The target is a DUF4325 domain-containing protein from an unclassified Pseudoalteromonas.

Target sequence: MIKLNLKDFSKSPFGRYKSDSKYSAEVFRDTILIPALLSNEHVELDLNGLDVELGSSFLEETFGGLVRSNKFSSTELTTRLTLVSDDSYDVKRIEKYITNASKSHQGFAAKMNR

Starting minibinder sequence: GRRVIDVAMPSGNIFFQVLLDEDDYLVVKEYEFNEDGATFVREKLKIPVSALSPEEREKLIKAADNGGREDELEAAEVVERLLAAQ

All structures and binding changes here come from a computer model judging predicted interfaces, and none is measured.

## Mutant 1

The binder's glycine 37, in the fourth strand, grazes the target's Ser12 and Tyr23. Does changing glycine 37 to glutamate make it bind more or less avidly than the reference, meaning the best design so far?

Prediction: About equally avidly. Glu37 sits near the target's Asp51, but the like charges apparently cost little. The starting design remains the reference.

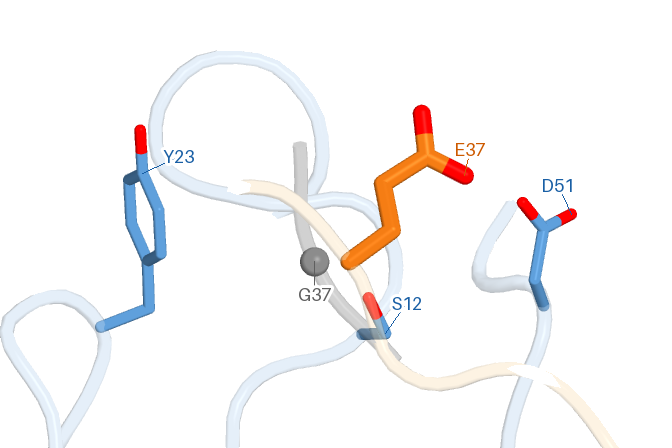
Glycine 37 to glutamate beside target Ser12, Tyr23 and Asp51, with the old residue gray, the new one orange and the target's residues blue. Here and below, any dashes link polar atoms that lie close in one sampled model; the text follows the consensus of the predictions, so the two can differ.

## Mutant 2

The binder's glycine 68, in a loop, brushes the target's Arg16. Would changing glycine 68 to leucine hurt how the binder sticks?

Prediction: No, it should help. Leu68 makes only glancing contact with target Arg16 and Glu60, too little to explain the gain, though it may make the loop less flexible. This mutant becomes the reference.

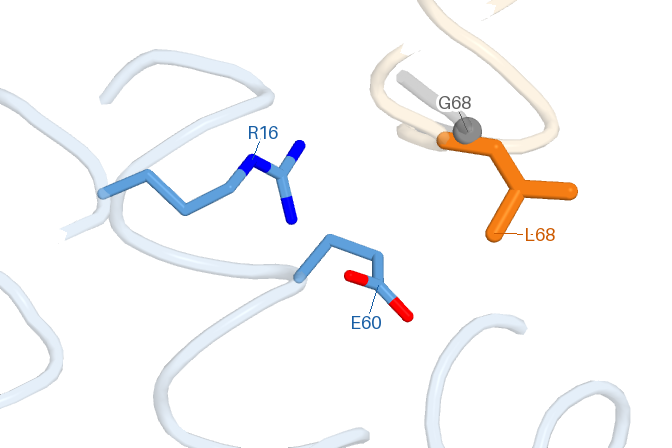
Glycine 68 to leucine, with target Arg16 and Glu60.

## Mutant 3

The binder's methionine 9 lies in a loop and has no lasting contact with the target. Is methionine 9 to glutamine an upgrade?

Prediction: Yes, an upgrade. Gln9 also stays clear of the target, while binder Val4 gains packing against target Leu54 and loses a backbone hydrogen bond to Tyr89. Any benefit seems indirect. The change joins Leu68 in the reference.

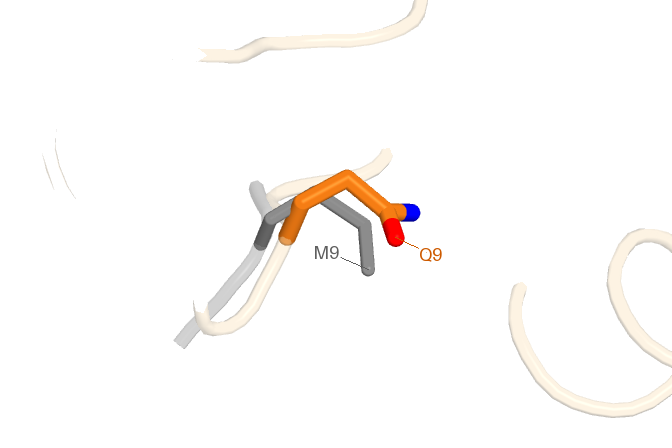
Methionine 9 to glutamine, with no target residue close enough to draw.

## Mutant 4

The binder's aspartate 6, in the first strand, rests against target Gly55 and Ser57 and hydrogen bonds to the backbone of Ser56, Ser57 and Phe58. Does aspartate 6 to leucine favor binding or disfavor it?

Prediction: It strongly disfavors it. Leu6 only skims target Ser56, and binder Arg2 loses its salt bridge to target Asp87. Aspartate probably caps the exposed backbone NH groups at the start of a target helix, which a hydrocarbon side chain cannot do. The reference stands.

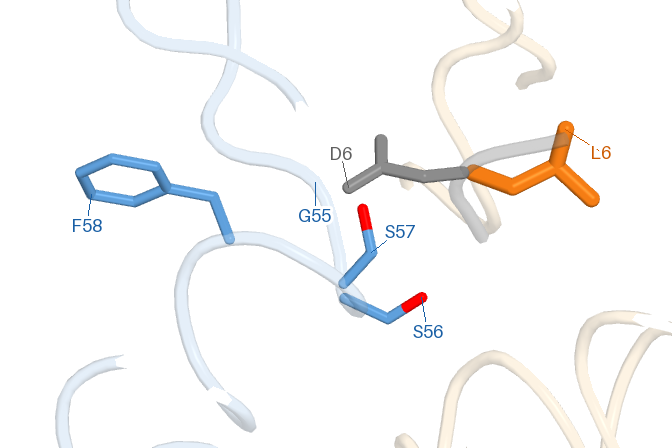
Aspartate 6 to leucine, with target Gly55, Ser56, Ser57 and Phe58.

## Mutant 5

The binder's glutamate 72, in the second helix, forms a salt bridge with target Arg16 and hydrogen bonds with Ser56 and Ser57. Up, down or flat: how does glutamate 72 to tyrosine affect binding?

Prediction: Down, by a lot. Tyr72 keeps only a faint contact with target Ser57, and binder Asp6 loses a backbone hydrogen bond to target Ser56. The ring may be too bulky for this polar spot. The change is dropped.

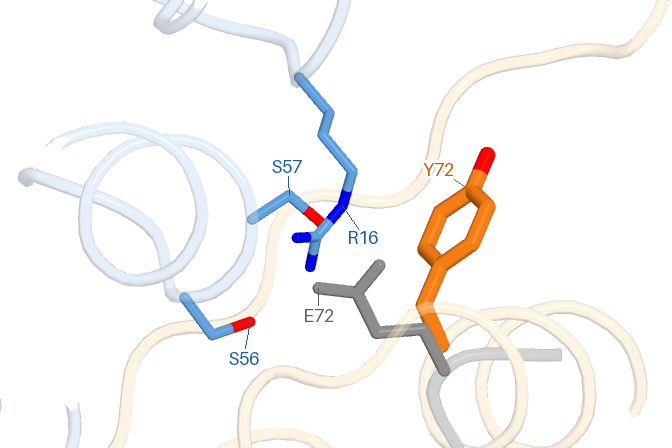
Glutamate 72 to tyrosine, with target Arg16, Ser56 and Ser57.

## Mutant 6

Binder Gly37 lightly touches target Ser12, Phe14 and Tyr23, while binder Glu72 engages target Arg16, Ser56 and Ser57. Would glycine 37 to serine together with glutamate 72 to lysine tighten or loosen the grip?

Prediction: Loosen it greatly. Ser37 still grazes target Ser12 and Phe14. Lys72 hydrogen bonds to target Ser57 but brings a positive charge close to Arg16. Repulsion is a plausible cause, though the two changes are not separated. Neither is kept.

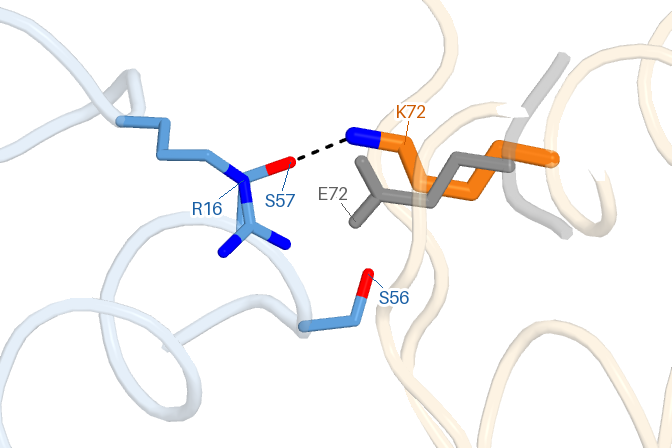
Glutamate 72 to lysine, with target Arg16, Ser56 and Ser57.

## Mutant 7

The binder's glycine 67, in the loop between its helices, hydrogen bonds through its backbone to target Arg16. With glycine 67 to alanine, is binding more or less avid than in the reference?

Prediction: Far less avid. Ala67 keeps that bond and presses against target Ser56, Glu60 and Tyr97, but binder Asp6 and Glu72 lose hydrogen bonds to the target's Ser56 to Phe58 stretch. Even a methyl group seems to wedge the partners apart here. Glycine stays.

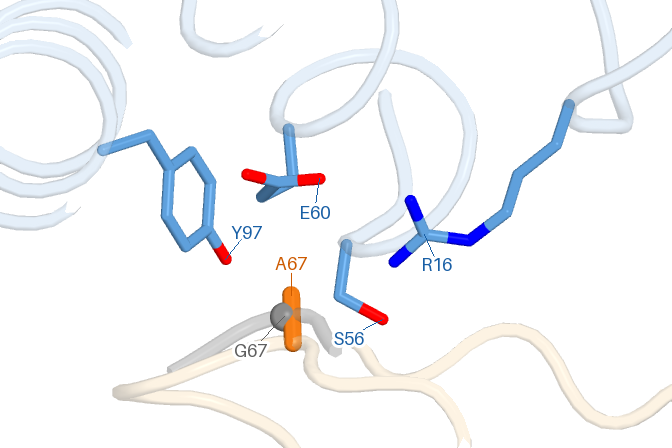
Glycine 67 to alanine, with target Arg16, Ser56, Glu60 and Tyr97.

## Mutant 8

Binder Asp6 hydrogen bonds to the target backbone from Ser56 to Phe58. Would aspartate 6 to alanine hurt binding?

Prediction: Yes, badly. Ala6 makes only light contact with target Ser56 and Ser57, and new packing of binder Phe33 on target Tyr23 does not compensate. Since a small side chain fares as poorly as leucine, the missing hydrogen bonds are a likelier cause than crowding. The reference is unchanged.

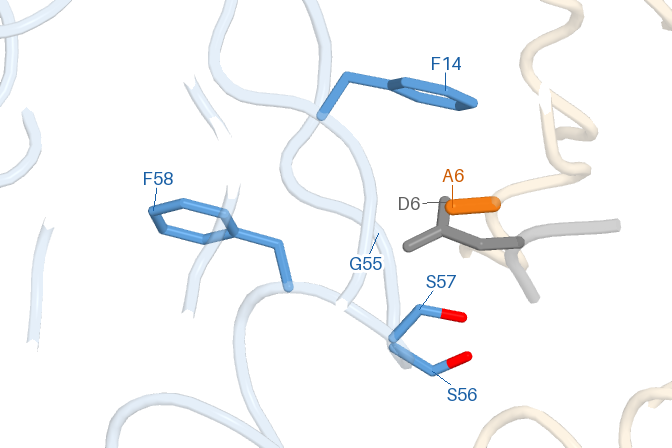
Aspartate 6 to alanine, with target Phe14, Gly55, Ser56, Ser57 and Phe58.

## Mutant 9

The binder's glycine 1 brushes target Tyr89, and its arginine 69, in the second helix, lies against target Tyr17. Is glycine 1 to asparagine plus arginine 69 to serine an upgrade?

Prediction: Yes, an upgrade. Asn1 still only brushes target Tyr89, Ser69 hydrogen bonds to target Arg16, and binder Val4 gains packing with target Arg93. Removing a positive charge near Arg16 may help, but neither change can be credited alone. Both enter the reference.

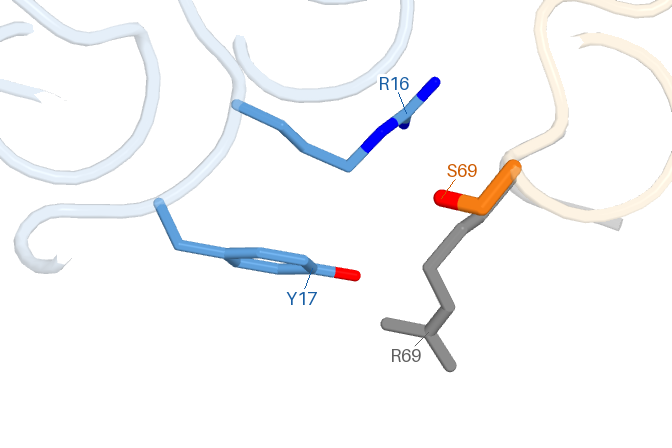
Arginine 69 to serine, with target Arg16 and Tyr17.

## Mutant 10

The binder's alanine 38, in the fourth strand, nestles against target Phe14 and makes a backbone hydrogen bond to Ser12. Does alanine 38 to glutamine favor binding or disfavor it?

Prediction: It disfavors it. Gln38 holds no stable contact, and binder Val4 shifts, giving up target Gly55 and Ser56 while gaining backbone hydrogen bonds to Tyr89 and Arg93. The longer side chain probably does not fit, displacing the binder. Alanine stays.

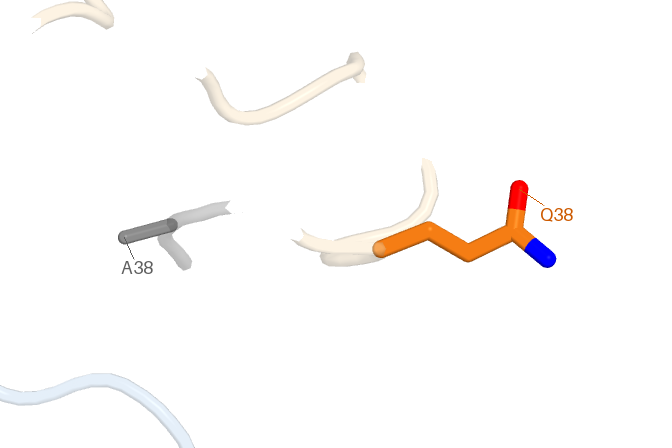
Alanine 38 to glutamine, with the old binder laid onto the new pose and no target residue close enough to draw.

## Mutant 11

Binder Glu72 pairs with target Arg16 and hydrogen bonds to Ser56 and Ser57. Up, down or flat: what does glutamate 72 to threonine do to binding?

Prediction: Flat. Thr72 merely grazes target Arg16 and Ser57, while binder Val4 picks up backbone hydrogen bonds to target Tyr89 and Arg93. The salt bridge appears dispensable, which suggests that bulk or positive charge is the real hazard at this position. The reference keeps glutamate.

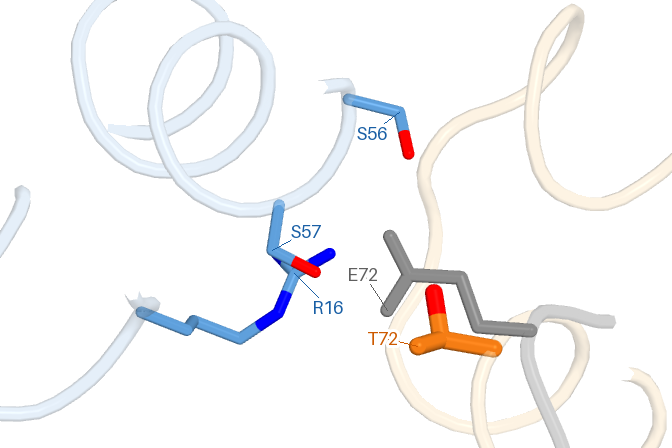
Glutamate 72 to threonine, with target Arg16, Ser56 and Ser57.

## Mutant 12

The binder's phenylalanine 15, in the second strand, packs against target Phe14. Would phenylalanine 15 to asparagine tighten or loosen the grip?

Prediction: Loosen it. Asn15 loses touch with the target, although binder Gln17 now meets target Phe14. A small polar amide is probably a poor substitute for a ring in covering that hydrophobic surface. The change is discarded.

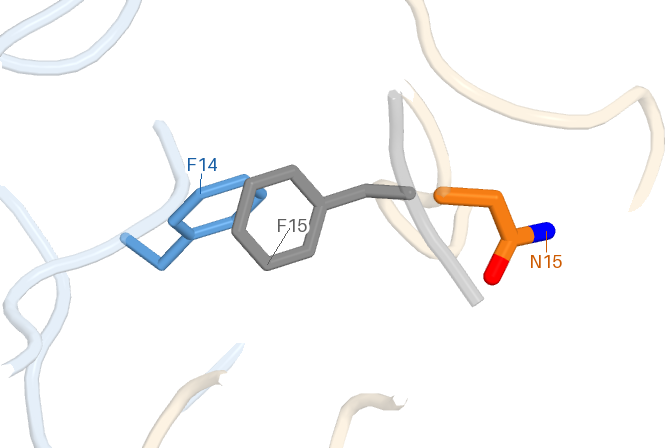
Phenylalanine 15 to asparagine, with target Phe14.

## Mutant 13

The binder's aspartate 36, in a loop, skims target Tyr23. Does aspartate 36 to glutamate give more or less avid binding than the reference?

Prediction: About equally avid. Glu36 has the same charge and the same slight contact, so the extra length seems immaterial at this edge of the interface. The reference stands.

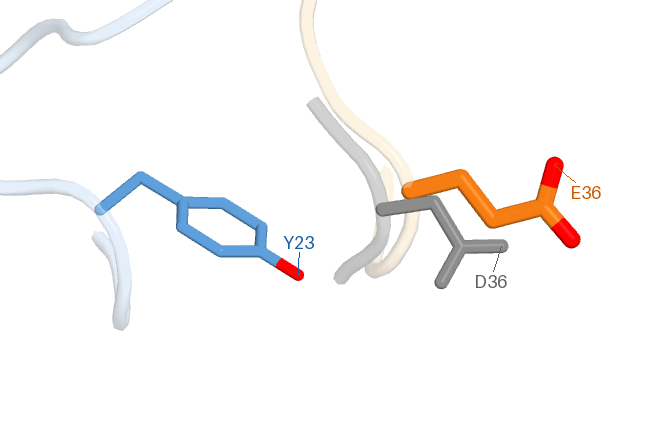
Aspartate 36 to glutamate, with target Tyr23.

## Mutant 14

Binder Asp6 sits against target Gly55 and Ser57, bonding to the backbone of Ser56, Ser57 and Phe58. Would aspartate 6 to glutamate hurt how the binder sticks?

Prediction: Yes, severely. Glu6 still bonds to the target backbone at Phe58 and reaches Phe14 and Gly15, but the hydrogen bonds to Ser56 and Ser57 are gone. Binder Ser69 also loses its bond to target Arg16. Charge alone seems insufficient, and the site apparently needs aspartate's shorter reach. Aspartate stays.

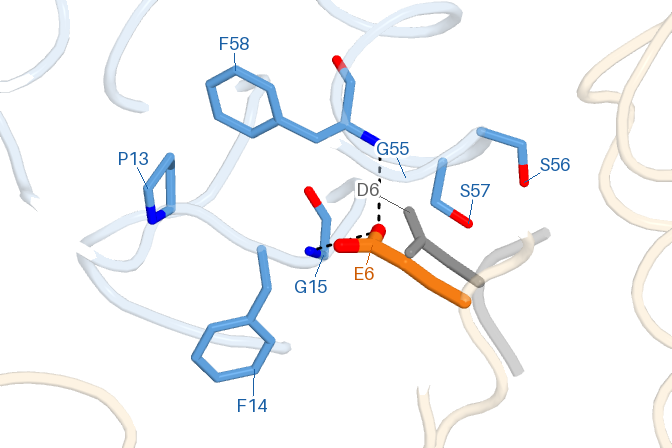
Aspartate 6 to glutamate, with target Pro13, Phe14, Gly15, Gly55, Ser56, Ser57 and Phe58.

## Mutant 15

Binder Gly67 makes a backbone hydrogen bond to target Arg16. Is glycine 67 to lysine an upgrade?

Prediction: No, a major downgrade. The model cannot place this mutant on the target reliably, so its contacts are uncertain. Taken with alanine, the result suggests that there is no room for a side chain, or that the loop needs a backbone shape that suits glycine. The change is dropped.

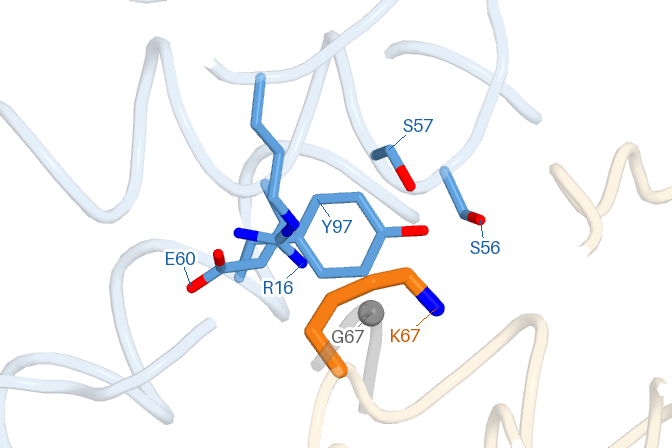
Glycine 67 to lysine, with target Arg16, Ser56, Ser57, Glu60 and Tyr97.

## Mutant 16

Binder Ser69 hydrogen bonds to target Arg16. Does serine 69 to glycine favor binding or disfavor it?

Prediction: Neither, it seems. Gly69 has only a faint contact with target Arg16, so the serine's hydrogen bond probably adds little. If this position contributes to the gain in mutant 9, the loss of arginine is the likelier reason. The reference keeps serine.

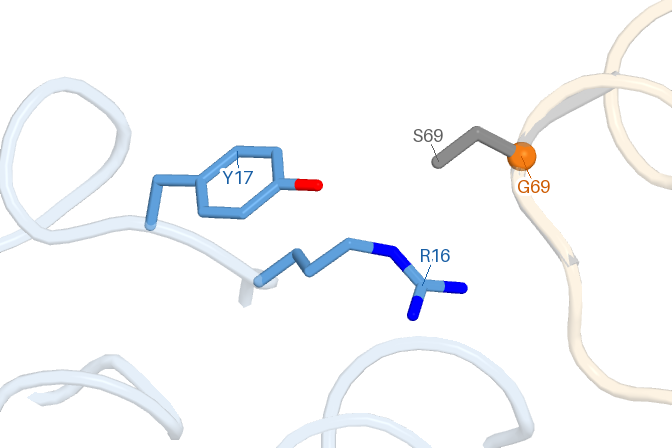
Serine 69 to glycine, with target Arg16 and Tyr17.

## Mutant 17

The binder's valine 7, in the first strand, has no lasting target contact, and its Asp36 skims target Tyr23. Up, down or flat: how do valine 7 to isoleucine and aspartate 36 to proline together affect binding?

Prediction: Down. Ile7 brushes target Phe14, and Pro36 brushes Ser10 and Tyr23. Binder Glu35 gains a salt bridge with target Lys22, but binder Ala38 comes away from target Phe14. Proline may reshape the loop, though either change could be responsible. Neither is kept.

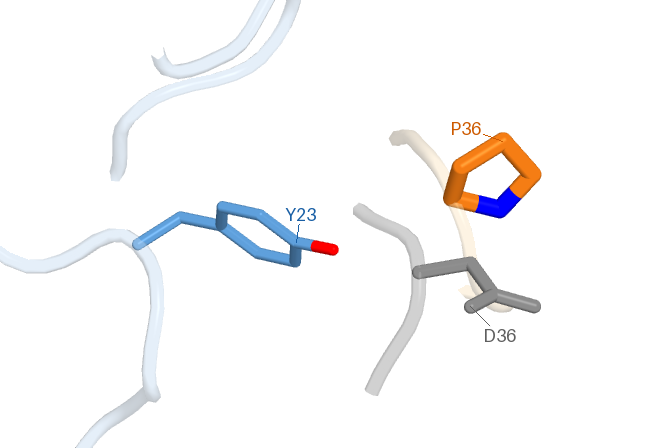
Aspartate 36 to proline, with target Tyr23.

## Mutant 18

The binder's isoleucine 14, in the second strand, makes no regular contact with the target. Would isoleucine 14 to valine tighten or loosen the grip?

Prediction: Neither, likely. Val14 also stays off the target, and both branched side chains suit a strand. The reference is unchanged.

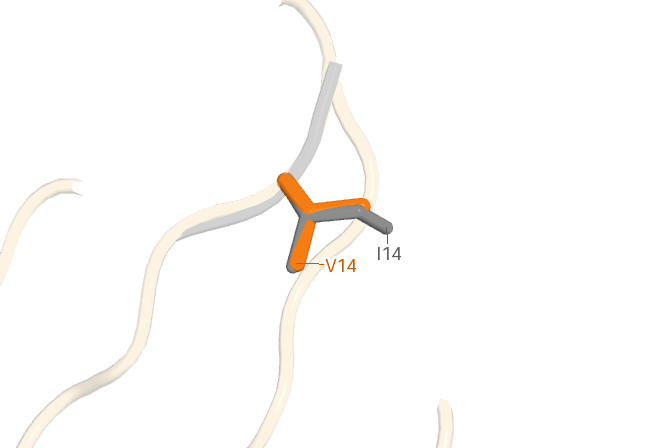
Isoleucine 14 to valine, with no target residue close enough to draw.

## The resulting design

The best design is mutant 9, which carries glycine 1 to asparagine, methionine 9 to glutamine, glycine 68 to leucine and arginine 69 to serine. It is predicted to bind far better than the starting design, through a confidently modelled interface.

Final sequence: NRRVIDVAQPSGNIFFQVLLDEDDYLVVKEYEFNEDGATFVREKLKIPVSALSPEEREKLIKAADNGLSEDELEAAEVVERLLAAQ

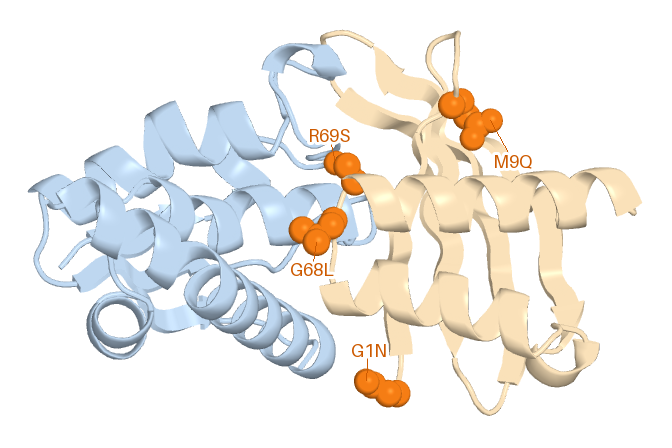
The whole final complex, with the target pale blue, the binder pale orange and the side chains that differ from the start as orange spheres.

## What this target wants

The predictions favor aspartate at binder position 6, bonding to the target backbone from Ser56 to Phe58, and glycine at 67, beside target Arg16. Every replacement tried at either position is very costly. Around target Phe14, they favor an aromatic ring at binder position 15 and a small side chain at 38. Binder position 72 takes glutamate or threonine, and 69 takes serine or glycine. Leu68 and Gln9 are favored despite having little or no direct contact.

The modelled interface also rests on binder residues not varied here: Arg2 and Lys29 pair with target Glu53, Asp65 pairs with target Lys96, and Val4 packs along the target from Glu53 to Gly55.

The predictions argue against any side chain at binder position 67, longer or nonpolar replacements at 6, bulk at 38 or 72 and, less certainly, positive charge near the target's Arg16.